A binder for this site on an N-acetylmuramoyl-L-alanine amidase from Flavobacteriaceae faced a mixed chemical problem. Along a helix and its neighbouring strand and loops, methionine, isoleucine and phenylalanine lay among lysines and glutamates. Covering hydrocarbon is generally favorable, but stripping water from a charged group is costly unless it finds a partner.

The target sequence was: MAKSLKADLVVSIHCNASTNNSKGIEVYTFNSFSEDSEPNIKKAISLGMEVLGEGNINLKIEGRGMKFANFQVLRETIGYCPAILIEIGFVTNSDESTYFSEGSNVKAIALAILLGINNHLKNKL

The starting binder was a nanobody: QVQLQESGGGLVQAGGSLRLSCVASGRTDSLNNMVWFRQAPGKERKFVAAINDRYRVEAESVKGRFTISRDNAKNTVHLQMNSLKPEDTAVYYCHSEDSDTDDDYWGKGTQVTVSS

In silico complex, binder last:
């Protein structure tokens, strides 16, 4: 739990799946703007924006934008720190499934995410 | 101290367009992201779009219809709103956060009303 670890932010990383030929990266944060969640949702938007930007600029990954959902990992952490969930692409899309099967591409995605996190943290310093 | 001032709201028929502006004044050099939110009566505030020096992002619900941009002086941000729908009716707020202090700045909002 982010509270017990005293984390500054939470980033959950997943691959998406769809019954159609969807593709692209998307970033979620919590979908209820309450007094307890809104401060960290605003910061999560900033963090997601950096991640989407790095993915687009450095890797040419199609961005599906910022999205908002009641995912458990977000719901349970957003009150303590900024929290996002990144869907890096769709395993059901053959081009993206092939892309993700290469270790060097997975490392490149990880680096883009880390650069996005670093850019967000530098803006706080 | 920073002040944000929105303008450009109004009444428009569905399918129409509006262009919102947000002017930042005061000590603006530590502002990073400029963000548009909107809030319909009785609803929670919703993200619309954001821009900084390197990136822009529009919410999925408005992608392809709304475009955020910033002028060369970087003290004015615009939201071009095309193909407006009645569900776009809301007060639109400009927001920024001071990257050094985490101080939170909001404009007073500009009303957008889209009639069918």
């Amino acid at each position: 739990m982010a509270k017990s670890l005293k984390a500054d932010l939470v980033v959950s990383i997943h691959c998406n799946a769809s019954t159609n030929n969807s593709k692209g990266i998307e970033v979620y944060t919590f979908n209820s703007f309450s007094e307890d969640s809104e401060p960290n949702i605003k910061k999560a938007i900033s963090l997601g924006m950096e991640v989407l930007g790095e993915g687009n600029i450095n890797l040419k990954i199609e961005g599906r934008g910022m999205k908002f959902a009641n995912f458990q990992v977000l719901r349970e952490t957003i009150g303590y720190c900024p929290a996002i969930l990144i869907e890096i692409g769709f395993v059901t899309n053959s081009d993206e499934s092939t892309y993700f099967s290469e270790g060097s591409n997975v490392k490149a995605i990880a680096l883009a995410i880390l650069l996005g996190i670093n850019n967000h943290l530098k803006n706080k310093l | 101290q920073v002040q944000l001032q929105e303008s450009g709201g109004g009444l428009v028929q569905a399918g129409g367009s509006l262009r919102l502006s947000c002017v930042a004044s005061g000590r603006t050099d530590s502002l990073n992201n400029m963000v548009w939110f909107r809030q319909a009566p009785g609803k929670e505030r919703k993200f619309v779009a954001a821009i900084n020096d390197r990136y822009r992002v529009e919410a999925e619900s408005v992608k392809g219809r709304f475009t955020i941009s910033r002028d060369n002086a970087k003290n004015t941000v615009h939201l071009q709103m095309n193909s407006l729908k009645p569900e776009d009716t809301a007060v639109y707020y400009c927001h920024s956060e001071d990257s050094d202090t985490d101080d939170d700045y909001w404009g007073k909002g500009t009303q957008v009303t889209v009639s069918s």

Every structure here was computed, and every effect came from a prediction model's rating of the interface, with nothing measured. Residues were numbered sequentially along each chain, without an antibody scheme. Each trial mutated the running best, initially the starting nanobody, and was compared with it.

In trial 1, N32->L in CDR1 left computed binding about the same. The asparagine had only grazed target E50 and N123, whereas leucine rested against N123. That extra contact brought no evident benefit, and the mutation was not kept.

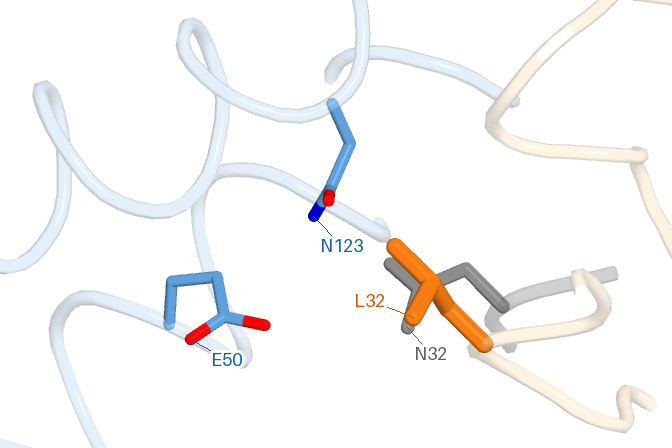
N32->L near target E50 and N123, with the old side chain gray, the new one orange and target residues blue. The close-ups each come from a single predicted structure, whose polar contacts are dashed; the description keeps to bonds found in a majority of the models.

Trial 2 made S99->R/D102->P in CDR3 and was predicted to improve binding. Arginine still lay against target N123 but lacked serine's hydrogen bond to its backbone. Proline gave up aspartate's salt bridge with target K124 and found no lasting contact. Elsewhere, binder Y55 reached target M49, while binder V57 left target M66. These contacts did not readily explain the gain; proline may have stiffened the loop, but neither mutation was tested alone. The pair entered the running best.

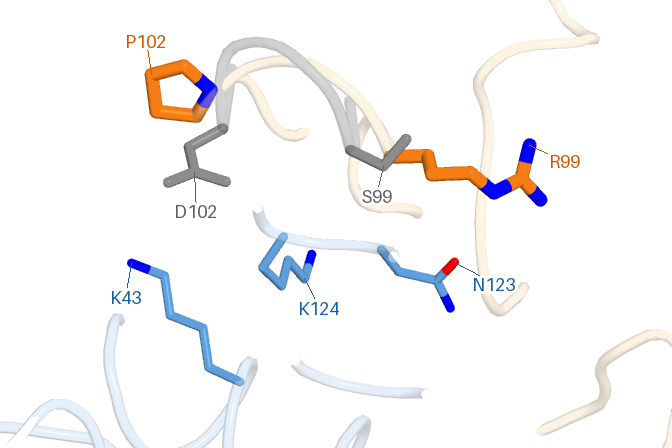
S99->R/D102->P with target K43, N123 and K124.

With E97->Q in CDR3, trial 3 ranked far worse. The glutamate had formed a salt bridge with target K124, and glutamine offered a similar shape without the charge. The variant could not be placed reliably on the target, so whether the missing bridge caused the drop remained uncertain. Glutamate stayed.

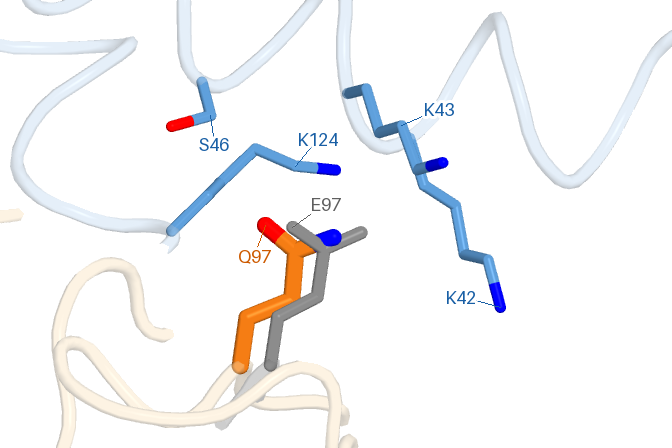
E97->Q with target K42, K43, S46 and K124.

Trial 4 combined N33->Y/R99->S, and computed binding went down. In CDR1, asparagine's hydrogen bond to target S46 gave way to a tyrosine that leaned on S46 and bonded to the backbone of target K42. The restored serine only brushed target N123 and K124, where arginine had lain against N123. Binder V57 regained target M66. Either the bulky ring or the shorter side chain at 99 could have been responsible, and both were discarded.

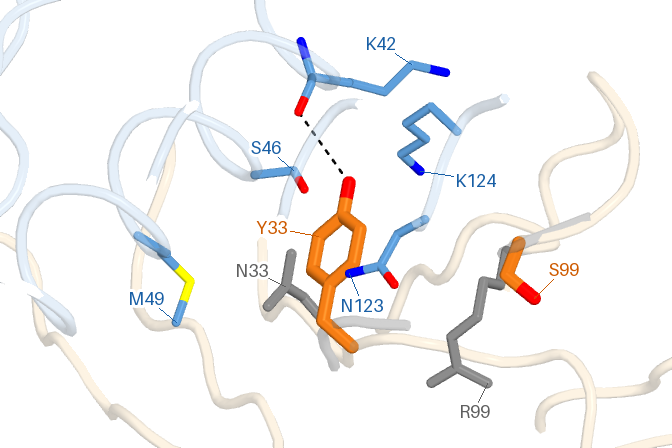
N33->Y/R99->S with target K42, S46, M49, N123 and K124.

N33->I, in trial 5, was predicted to be helpful. Isoleucine traded the hydrogen bond to target S46 for packing against both S46 and M49. Binder N52 also regained target M49, and binder V57 regained target M66. A compact hydrophobic side chain probably suited the methionine on this helix better than a polar amide did. The mutation was carried forward.

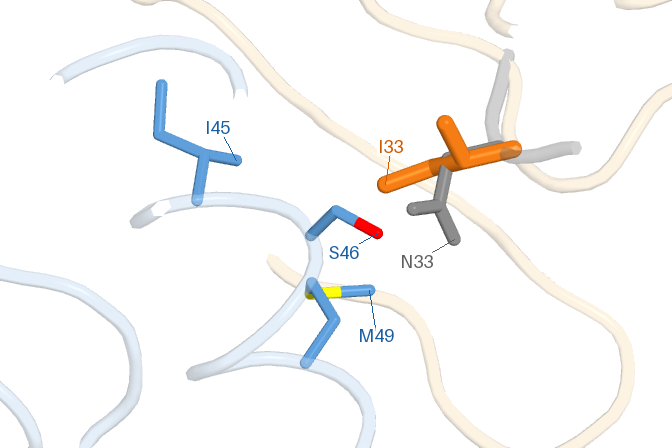
N33->I with target I45, S46 and M49.

Trial 6 introduced V57->T in CDR2, and computed binding went up. Valine had touched target M49, G65 and M66; threonine kept only the latter two. Around it, binder F47 met target M66, binder Y55 hydrogen-bonded to the backbone of target G65, and binder E60 formed a salt bridge with target K67. Replacing a methyl with a hydroxyl may have let this face settle better against the polar backbone near the target's strand. This variant became the running best.

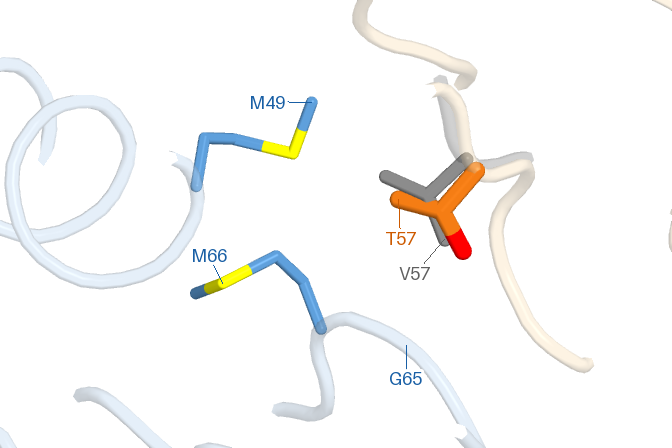
V57->T with target M49, G65 and M66.

In trial 7, N32->R/I51->V ranked about level with the running best. Arginine lay against target N123, where asparagine had merely skimmed S46 and N123. In CDR2, valine remained as marginal to target M49 as isoleucine had been. Both positions seemed peripheral, and neither mutation was retained.

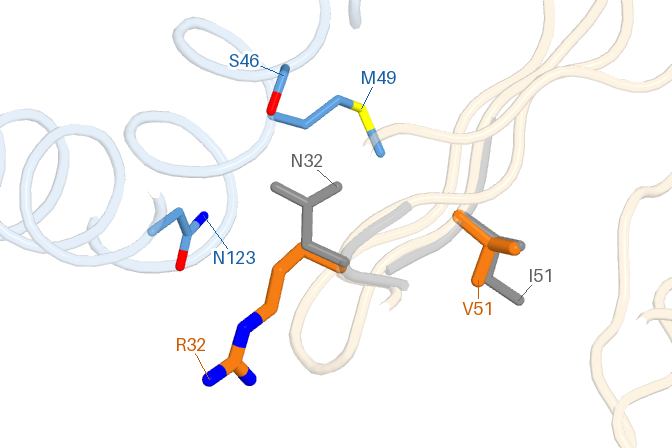
N32->R/I51->V with target S46, M49 and N123.

I51->T was predicted to be harmless in trial 8. Threonine, like isoleucine, hardly reached target M49, although the neighbouring binder N52 lost its contact with that methionine. Polarity apparently mattered little in a side chain so loosely engaged, and the running best stood.

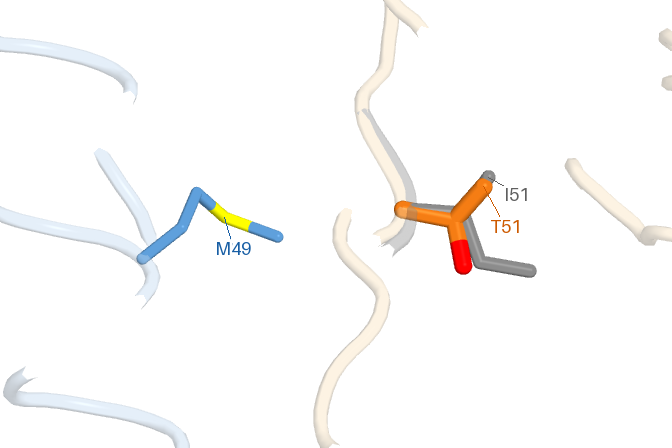
I51->T with target M49.

Trial 9, D104->I in CDR3, was predicted to impair binding. Aspartate had made a salt bridge with target K42, which isoleucine scarcely touched. A hydrocarbon cannot balance a lysine's charge, so the lost pairing was the likely cause. Aspartate was retained.

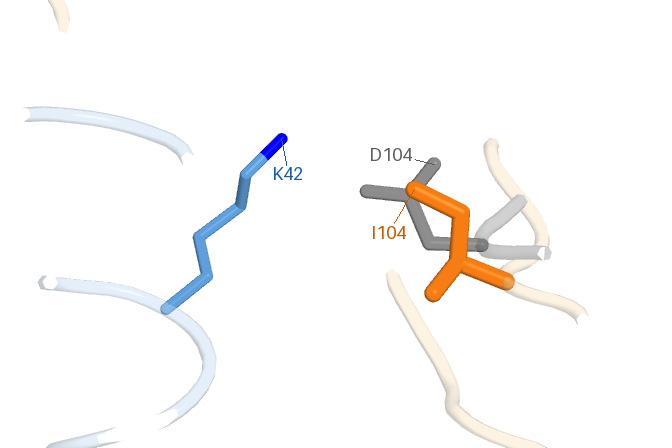
D104->I with target K42.

Computed binding held steady when trial 10 made D29->F in CDR1. Neither residue had a persistent contact with the target, which probably explained why so large a chemical change mattered so little. It was not adopted.

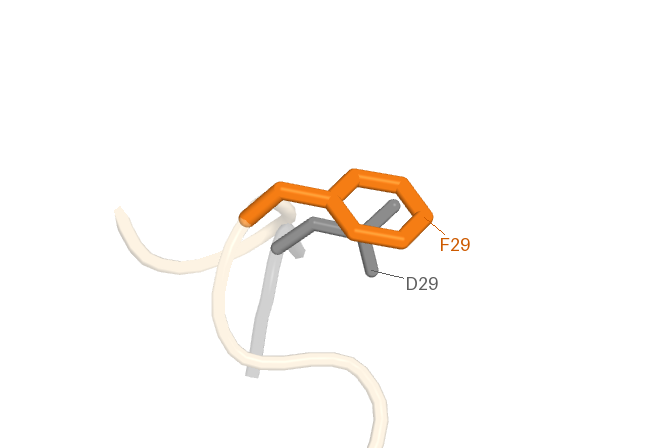
D29->F, with no target residue near enough to be drawn.

Trial 11, N32->G, was expected neither to help nor to hurt. Glycine dropped the faint contacts with target S46 and N123. Binder I33 gained target I45, while binder E97 lost a hydrogen bond that it made to target S46 in the running best. The side chain at 32 looked dispensable, but the design stayed as it was.

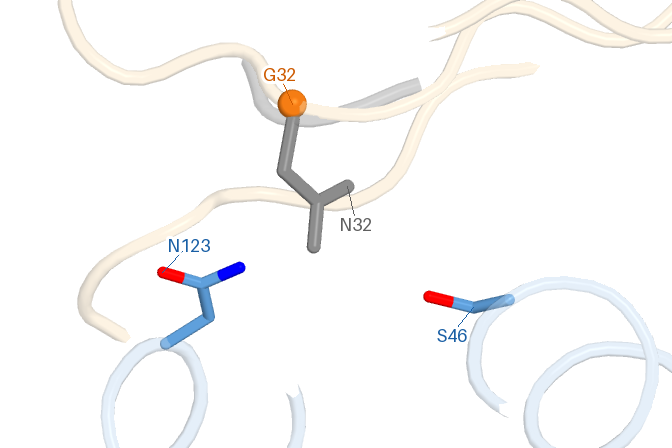
N32->G with target S46 and N123.

In trial 12, T57->I/E97->S sent computed binding sharply down. Threonine had sat against target G65 and M66, and glutamate had engaged target S46 and K124. Isoleucine removed a hydroxyl, and serine removed reach and charge. With no trustworthy arrangement of the complex, the new contacts were unknown, and neither mutation could be blamed alone. Both were dropped.

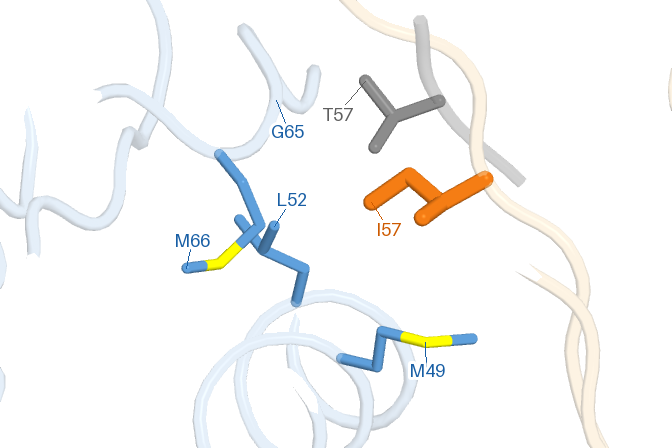
T57->I with target M49, L52, G65 and M66.

N52->V/E97->N, in trial 13, was expected to hurt greatly. The original CDR2 asparagine had contacted target M49, and the new asparagine at 97 was shorter than the glutamate that reached target S46 and K124. The variant had no dependable placement and was rejected. That this had happened with glutamine, serine and asparagine at 97 cast suspicion on that position, without clearing the valine.

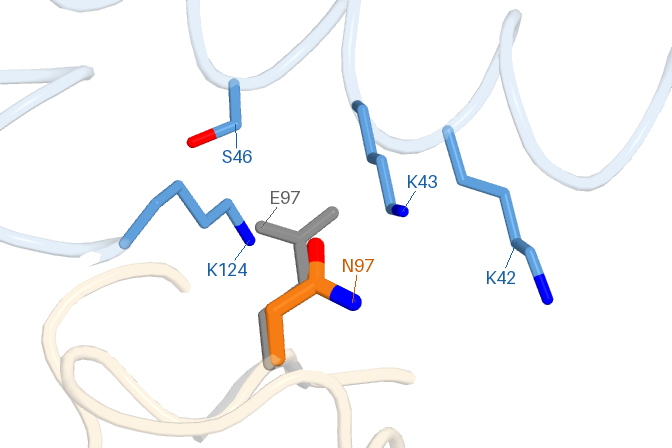
E97->N laid onto the earlier design's pose, with target K42, K43, S46 and K124.

Trial 14 made N52->D/Y55->R in CDR2 and ranked much worse. Tyrosine had spread over target M49, L52, G53, N56 and G65 and bonded to the G65 backbone. Arginine kept only M49, L52 and G53, while aspartate nearly withdrew from target M49. Binder F47, T57 and E97 also lost their links to target M66, G65 and S46, respectively. New charges beside a largely nonpolar patch plausibly disturbed the wider fit, though their effects could not be separated. The pair was discarded.

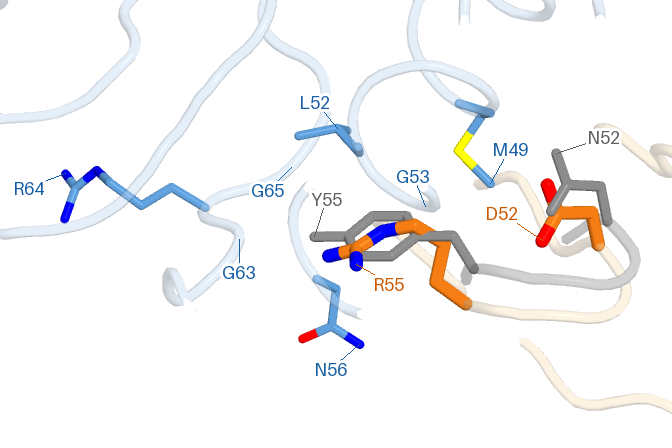
N52->D/Y55->R with target M49, L52, G53, N56 and G63 to G65.

T57->I/R99->P was predicted to be very harmful in trial 15. Isoleucine touched target M49 as well as G65 and M66, as valine once had, while proline almost lost target N123. Binder E44, F47 and R54 no longer packed against target F33, M66 and G53, respectively. Isoleucine may have undone the fit that threonine allowed, or proline may have distorted CDR3. Neither was kept.

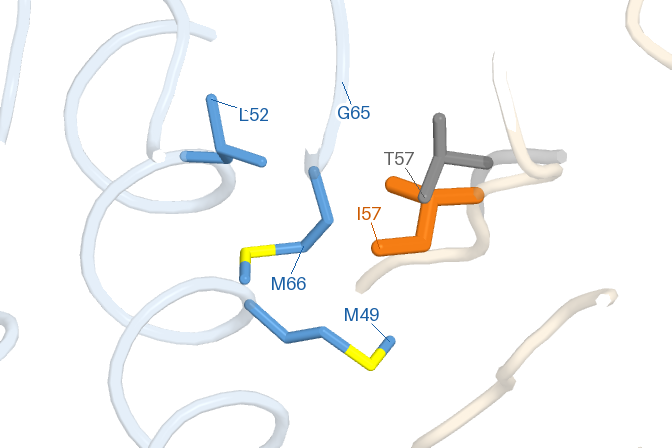
T57->I with target M49, L52, G65 and M66.

Trial 16 made R54->K in CDR2 with essentially no change in computed binding. Lysine preserved the salt bridges to target E50 and E54 and the contacts with target G53 and I57, adding some packing against E54. One long cation apparently stood in for another, and arginine stayed.

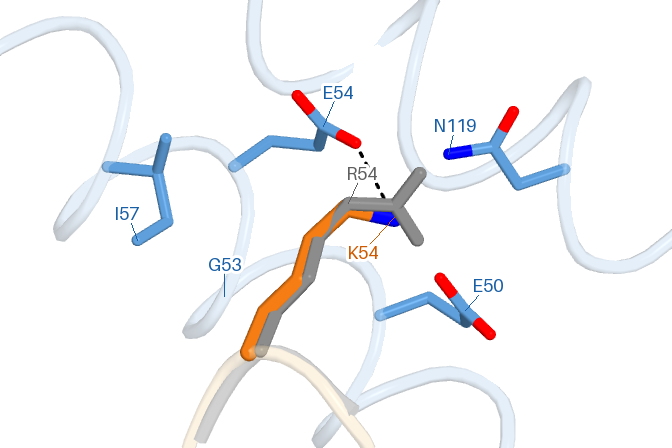
R54->K with target E50, G53, E54, I57 and N119.

In trial 17, R99->L was predicted to be harmless. Leucine lay against target N123 as arginine had, suggesting that the positive charge was unnecessary there. Binder I33 picked up target I45, and binder E97 lost its hydrogen bond to target S46. The running best was unchanged.

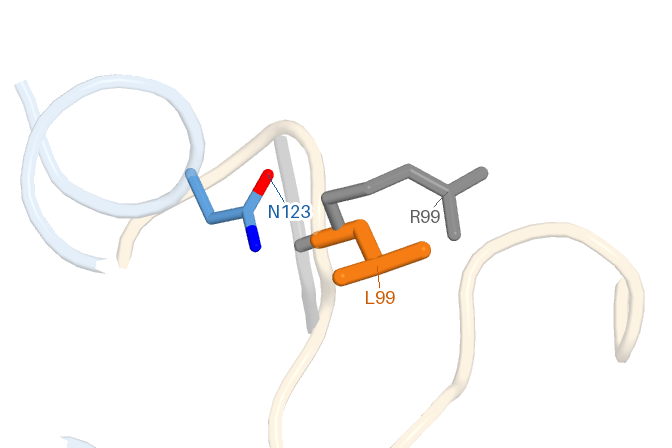
R99->L with target N123.

Trial 18 combined R54->T/E97->M and ranked about the same. Threonine retained target G53 and I57 but lost the bridges to target E50 and E54. Methionine exchanged glutamate's polar bonds for packing against target K42 and S46. Thus, at least in this combination, neither charge was essential. Methionine's long nonpolar chain may have compensated at 97 in a way that neutral polar residues could not. The pair was not carried forward.

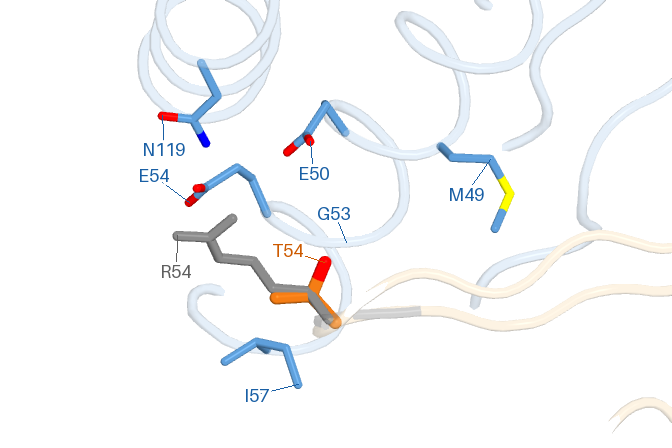
R54->T with target M49, E50, G53, E54, I57 and N119.

The overall best was the design from trial 6, carrying N33->I/V57->T/S99->R/D102->P. It ranked far better than the start, and its interface was predicted with confidence.

Its sequence was: QVQLQESGGGLVQAGGSLRLSCVASGRTDSLNIMVWFRQAPGKERKFVAAINDRYRTEAESVKGRFTISRDNAKNTVHLQMNSLKPEDTAVYYCHSEDRDTPDDYWGKGTQVTVSS

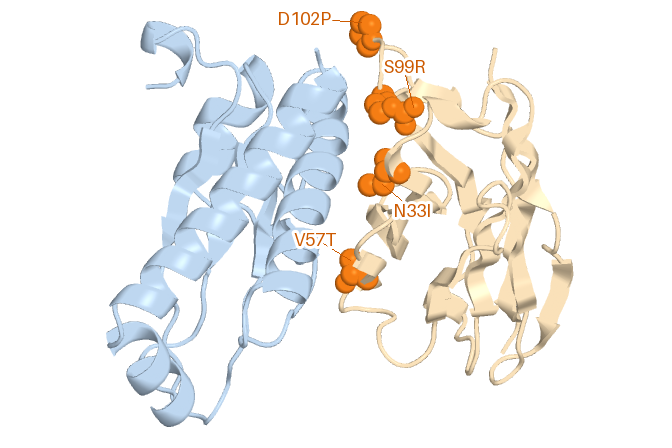
The final complex, with the target pale blue, the binder pale orange and side chains that differ from the start as orange spheres.

Overall, the predictions favored a binder that covered the target's F33, I45, M49, M66 and F68, using framework F37 and F47, a compact hydrophobic residue at 33, and A50, N52 and Y55 in CDR2. At binder 57 they preferred a small hydroxyl-bearing threonine to valine. Around this centre, they favored an acid at binder 104 facing target K42, and glutamate at 97, with methionine a possible substitute. Binder E44, R45, E60, K63 and W106 added framework contacts but were never varied. Binder 29, 32, 51 and 54 were tolerant, and 99 accepted arginine or leucine alongside proline at 102.

The predictions argued against isoleucine at 104 and neutral polar residues at 97. Less certainly, because the mutations came in pairs, they disfavored charges at 52 and 55, tyrosine at 33, isoleucine at 57, and serine or proline at 99.